Designing a minibinder for an Alicyclobacillus UPF0102 protein

A helix-borne phenylalanine, flanked by other aromatic rings and an accessible strand edge, marks the binding site on the target, UPF0102 protein C7445_1028 from Alicyclobacillus. The binder is a miniprotein of 89 residues. Every complex here is a computed model, and every outcome is a prediction drawn from those models.

Target sequence: MSIEGKNSHDSIAVGRFGELFVCSYLTRCLGWNVVERNVRSRYGEIDIVAKTETALVFVEVKTRQSNDFGAPLEALGDAQLARLVRQAEGYAARYDCGAVQSVCLDVVGLSIRQKYVVDFQHVRIYPM

Starting binder: SKIGLFIMIIPDDEQVRGHRHVASDDIEEAIDAAREIVKELKAQGLKPAVLPYLVRDDDDDDDDFDIDDIDFDSEKSDKLWDKVKELLQ

That phenylalanine is target F21, initially surrounded by binder F6, L51, Y53 and F72. Nearby, V16 and G18 in the binder's second strand pair with the target backbone at H122 and F120. Each mutant carries substitutions in the binder and is compared with the incumbent, the best design so far. Its substitutions are kept only if it ranks higher.

Q: What do F6V in the first strand and W81F in the second helix do?

A: They are predicted to be harmless, but bring no gain and are dropped. Valine keeps the phenylalanine's contacts with target F21, V117 and F120 while giving up V118 and D119, and binder F81 still rests against target R28. Smaller hydrophobic side chains seem adequate at both positions.

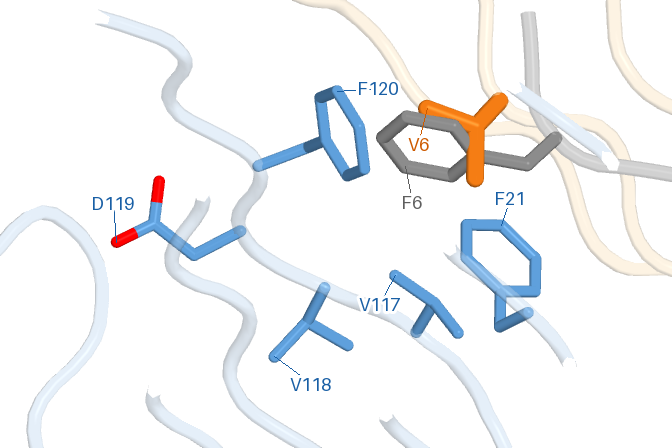
F6V beside target F21, V117, V118, D119 and F120, with the old side chain gray, the new one orange and target residues blue. Throughout, dashed lines are the polar contacts of just the one model drawn; a bond that most other predictions lack is treated as absent in the text.

Q: How about Q15S in the second strand with Y53G in the third?

A: This mutant scores far below the incumbent and cannot be placed reliably on the target. Binder Q15 lies along target H122, V123 and R124 in the incumbent, while Y53 meets target F17, F21, Y116 and V117. Glycine removes that ring and may loosen the strand, making Y53G the likelier cause.

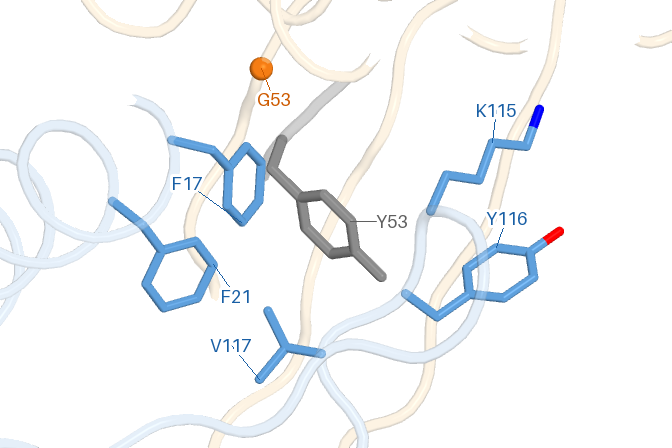
Y53G with target F17, F21, K115, Y116 and V117.

Q: What follows from P11Y and A23I in the strands, plus D57N in the long loop?

A: The trio is predicted to improve binding and becomes the incumbent. Isoleucine offers target Y116 more hydrophobic surface than alanine does. Binder N57 gains a backbone hydrogen bond to target K115, although neighboring D58 loses its salt bridge to that lysine. Binder H21 now bonds to the backbone of target V117, and Y11 makes no lasting contact. No single substitution can take the credit.

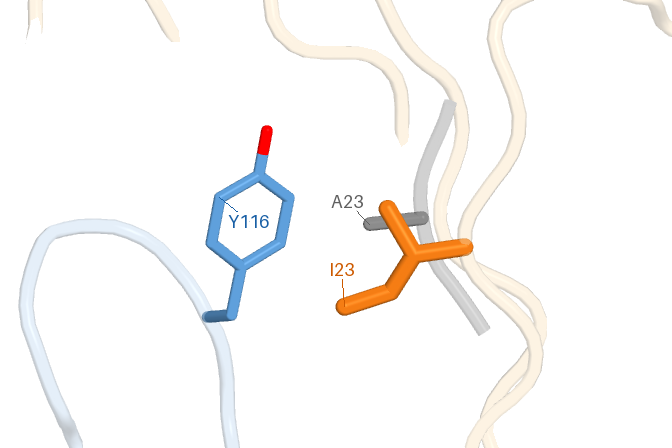
A23I next to target Y116.

Q: What happens when the loop takes D63S and D66K?

A: The pair is expected to reduce affinity sharply. Binder D63 only grazes target K6, and neither D66 nor either replacement holds a steady contact, so local contacts do not explain the result. Farther away, binder G18 loses its backbone bond to target F120, and N57 its bond to target K115.

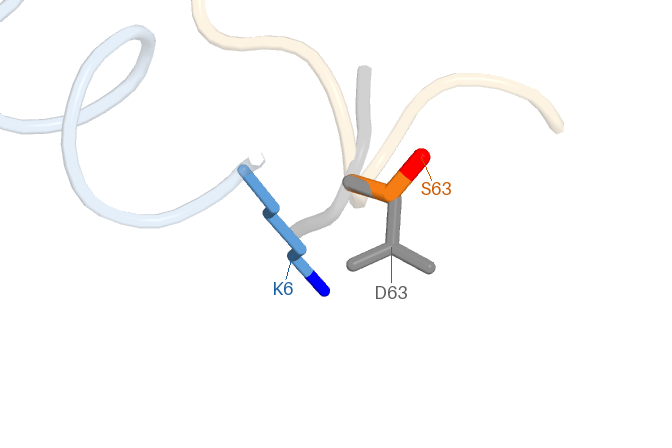
D63S near target K6.

Q: How do the strand substitutions V16A, R17Q and L51R fare?

A: They rank far lower, with no dependable binding pose. In the incumbent, V16 nestles against target Y25, F120 and H122, R17 lies on target Q121, and L51 sits among target F21, S24, Y25, R28 and C29. Alanine may underfill the first site, while arginine at 51 would bring positive charge into a largely hydrophobic patch beside target R28.

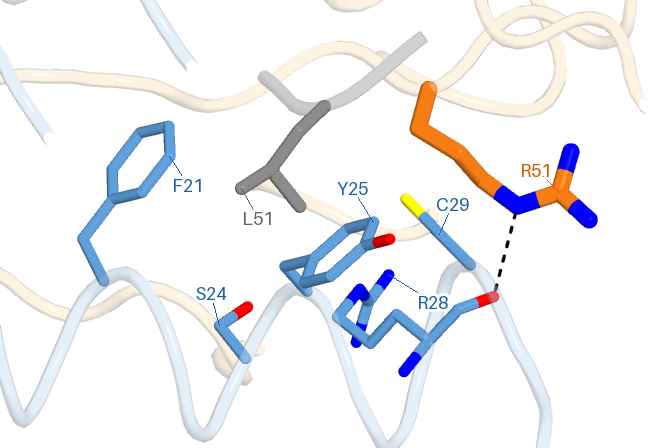
L51R with target F21, S24, Y25, R28 and C29.

Q: What about V16K and V55L in the strands, with D63N in the loop?

A: The combination is predicted to be very harmful, and the complex is too uncertain to read new contacts. Lysine would put a long, charged side chain where valine meets target Y25 and F120, a plausible mismatch. Changing binder V55, which contacts target K115 and Y116, or the peripheral D63 could also contribute.

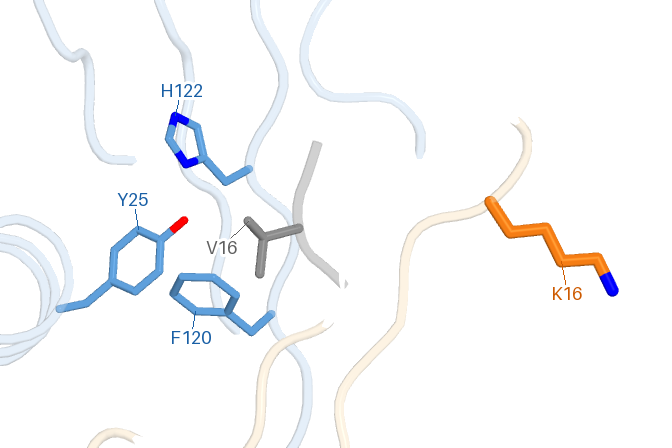
V16K laid onto the earlier design's pose, with target Y25, F120 and H122.

Q: What comes of G18D in the second strand and W81Q in the second helix?

A: They are predicted to impair binding severely. Binder Q81 still leans on target R28, but D18 lacks the backbone hydrogen bond that glycine makes with target F120, and binder Y53 leaves target Y116. The paired strands may have little room for a charged side chain at position 18.

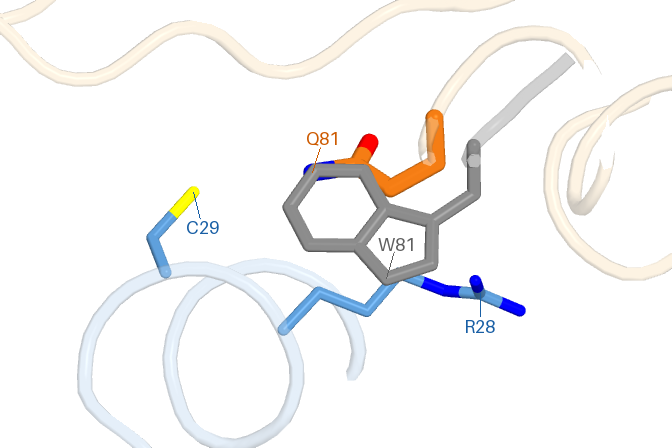
W81Q beside target R28 and C29.

Q: And Q15S with H21N, both in the second strand?

A: This mutant scores above the incumbent and replaces it. Serine only brushes target H122 and V123, where glutamine packs against V123. Asparagine keeps histidine's hydrogen bond to the backbone of target V117 but gives up contact with target Y116. These thinner contacts do not explain the gain, though the result supports Y53G as the cause of the earlier loss with Q15S.

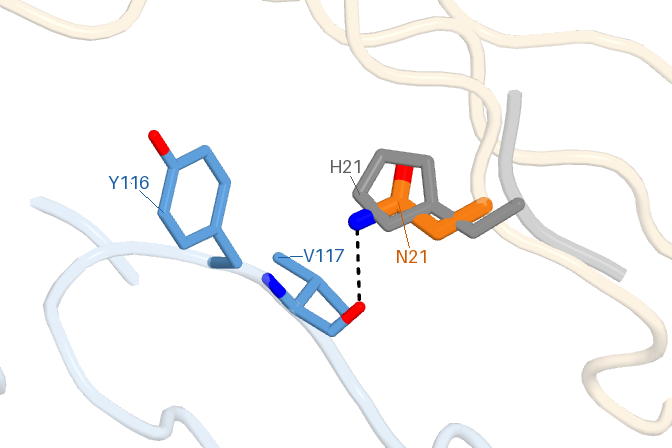
H21N with target Y116 and V117.

Q: What is the effect of V16L together with W81H?

A: The mutant ranks far lower. Binder H81 maintains the contact with target R28, but the pose shifts and L16 loses valine's hold on target Y25, F120 and H122. Binder F6 also leaves target F120. Since leucine is hydrophobic too, the site may depend on valine's compact, branched shape and its preference for strands.

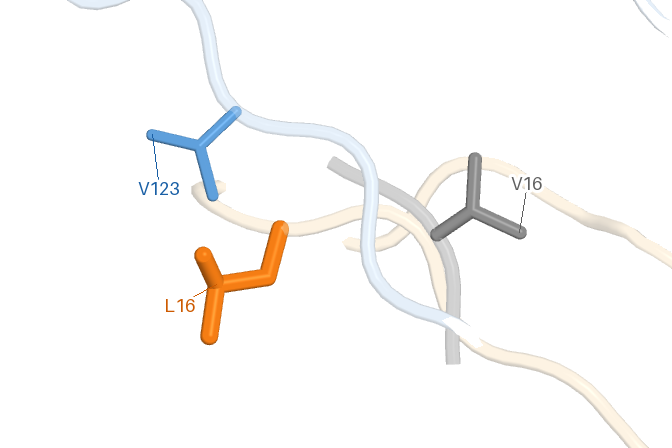
V16L with target V123, the old binder laid onto the new pose.

Q: What do F65I and I67N do in the loop?

A: They rank about level with the incumbent, which stays. Binder F65 and I67 together cover target A13, R16 and F17, whereas their replacements merely skim that helix. This particular packing appears dispensable.

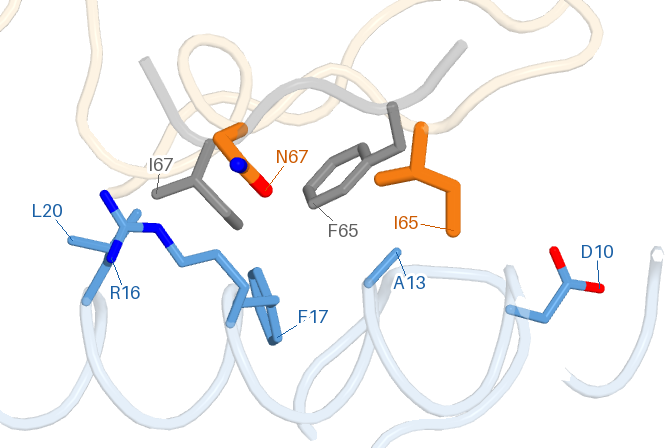
F65I and I67N with target D10, A13, R16, F17 and L20.

Q: How does N21K in the second strand fare with S77E in the second helix?

A: The pair is expected to reduce affinity. Lysine lies against target V118 and forfeits asparagine's hydrogen bond to the V117 backbone, and binder G18 comes unpaired from target F120. Position 77 has only glancing contact with target R28 either way. A short polar side chain at 21 probably suits the strand edge better.

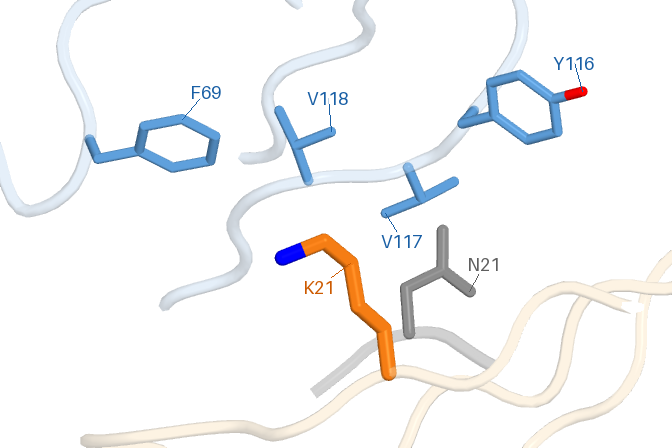
N21K with target F69, Y116, V117 and V118.

Q: What if the strands take S15L and Y53N, and the loop F65M?

A: The mutant scores below the incumbent. Binder N53 preserves the hydrogen bond to the backbone of target V117 but no longer reaches target F21. M65 keeps target A13 and loses F17, while position 15 remains marginal. The lost aromatic packing at 53 is a reasonable suspect, though it is not tested alone.

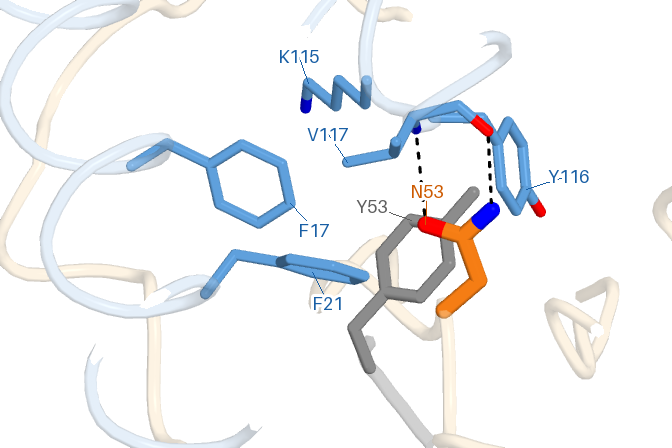
Y53N with target F17, F21, K115, Y116 and V117.

Q: What results from V55M in the third strand alongside F65I?

A: The pair is predicted to be harmless, with no advantage, and is not kept. Methionine retains valine's contact with target K115 but not Y116. Binder I65 leaves target A13 and settles among F17, I112 and K115, suggesting that the loop has several comparable ways to pack.

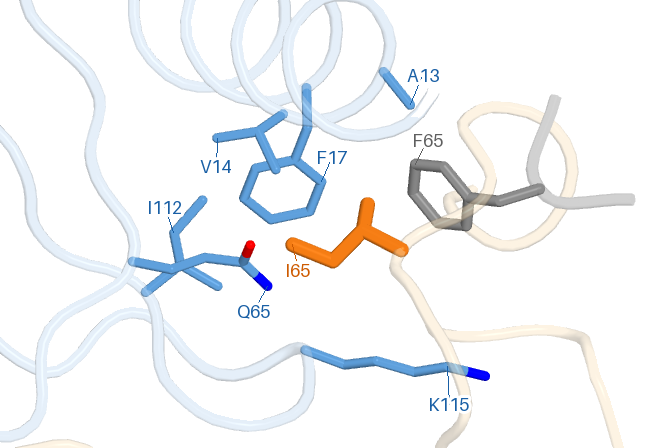
F65I with target A13, V14, F17, I112 and K115, the old binder laid onto the new pose.

Q: How do F6I and V16Y, in the first and second strands, turn out?

A: They are predicted to be strongly harmful. Tyrosine keeps target Y25 but loses F120 and H122, including the backbone bond, and binder G18 loses its pairing too. Binder I6 trades target F21, V117 and F120 for Y116. Since valine is tolerated at position 6, the bulky ring at 16 seems the likelier disruption.

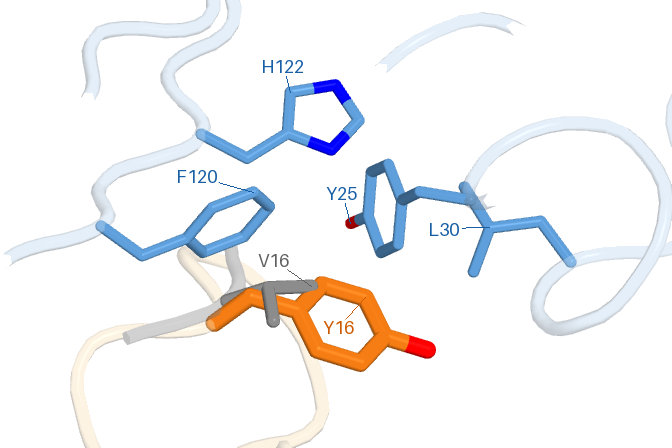
V16Y with target Y25, L30, F120 and H122.

Q: What about L54V in the third strand, with D60E and D63E in the loop?

A: Predicted affinity is essentially unchanged, and the incumbent stands. Position 54 has no steady target contact in either form. E60 loses a faint contact with target K115, and E63 grazes target K6 in place of D10. Preserving charge at these fringe positions seems to disturb little.

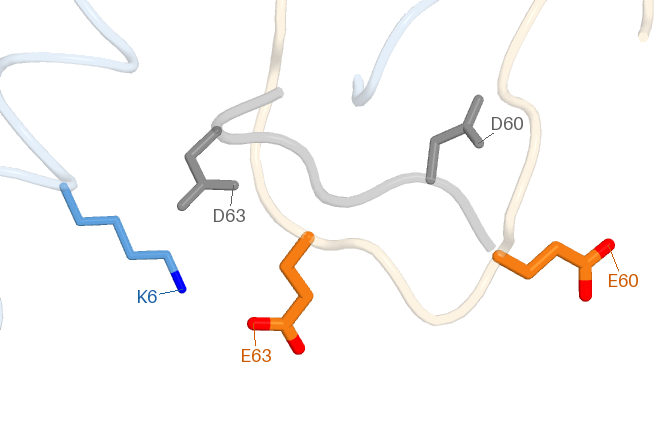
D63E and D60E with target K6, the old binder laid onto the new pose.

Q: What happens with V16S in the second strand and D61P in the loop?

A: The mutant scores far below the incumbent. Position 61 makes no stable contact before or after, but serine loses both valine's packing and its backbone bond to target H122. The binder shifts, drawing F6 away from target F21 and F120. A small polar side chain probably cannot anchor the strand against these aromatic rings.

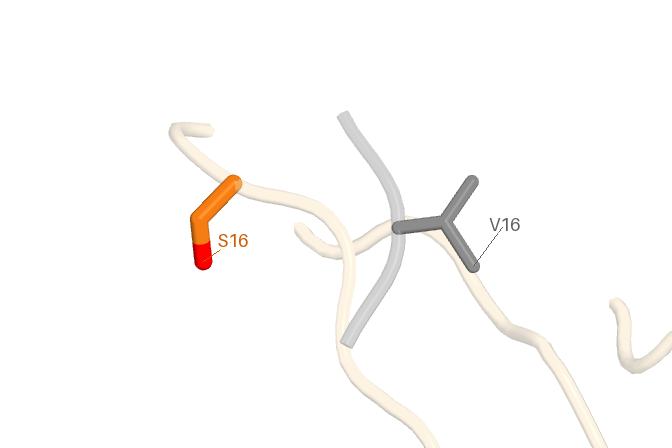
V16S, with the old binder laid onto the new pose.

Q: And when V16S comes with D63L in the loop?

A: This pair is also expected to reduce affinity greatly. Leucine, like aspartate, just brushes target D10, while binder S16 disengages and the pose shifts. Similar losses with different partner substitutions point toward V16S as the cause.

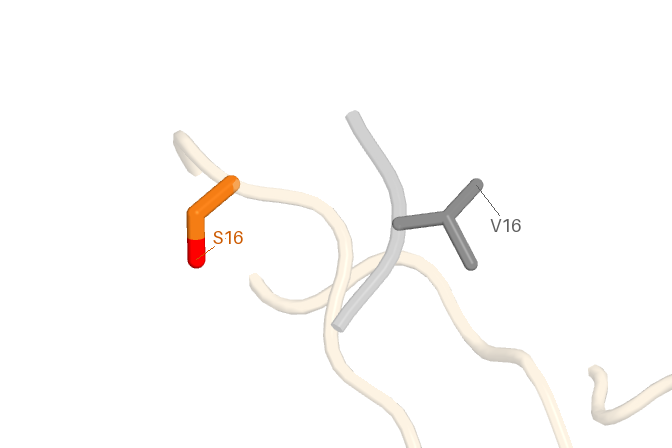
V16S in the mutant carrying D63L, the old binder laid onto the new pose.

Q: What do G4V and M8G do in the first strand?

A: They are predicted to be helpful, and the mutant becomes the incumbent. Valine reaches target Y116 from a previously idle position, while glycine gives up methionine's contacts with target Y25 and F120. Binder Y53 moves its hydrogen bond from the backbone of target V117 to that of K115, and binder F72 gains contact with target S24 and a backbone hydrogen bond to R28. The new contacts may outweigh the lost ones, but the two substitutions cannot be separated.

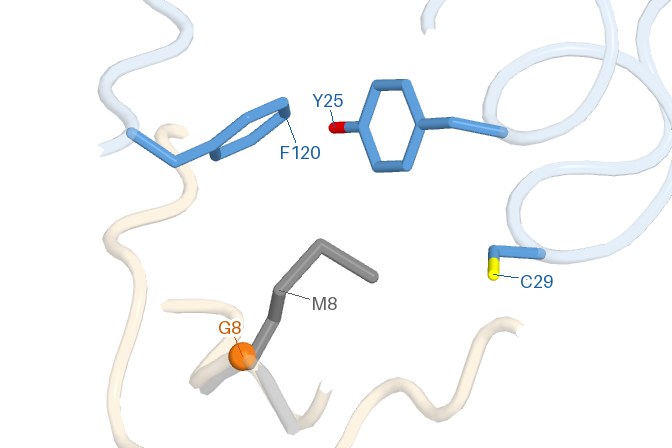
M8G with target Y25, C29 and F120.

This mutant is the best design overall and ranks far higher than the start, with a confidently modeled interface. It carries G4V, M8G, P11Y, Q15S, H21N, A23I and D57N.

Final binder: SKIVLFIGIIYDDESVRGHRNVISDDIEEAIDAAREIVKELKAQGLKPAVLPYLVRNDDDDDDDFDIDDIDFDSEKSDKLWDKVKELLQ

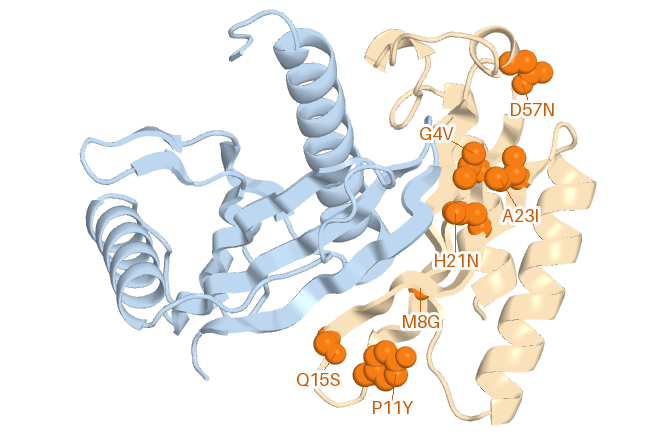
The whole final complex, with the target pale blue, the binder pale orange and side chains that differ from the start as orange spheres.

The predictions favor a binder that pairs with the target's strand edge while covering the neighboring helix. Along the edge, they favor valine at binder position 16, glycine at 18 and a short hydrogen-bonding side chain such as asparagine at 21. Over target F21, they favor hydrophobic residues at 6 and 51 and an aromatic ring at 53. In the best model, branched hydrophobic residues at 4 and 23 meet target Y116, and binder F72, S77, D78 and W81 gather around target R28.

Loop packing at 65 and 67 appears flexible, and methionine at 8 can go when valine occupies 4. The clearest thing to avoid is replacing V16, since every mutant that does so ranks far lower, although each carries other substitutions too. With less certainty, the predictions also disfavor charge at 18, 21 or 51, losing the ring at 53, and removing the loop's negative charges at 63 and 66 together.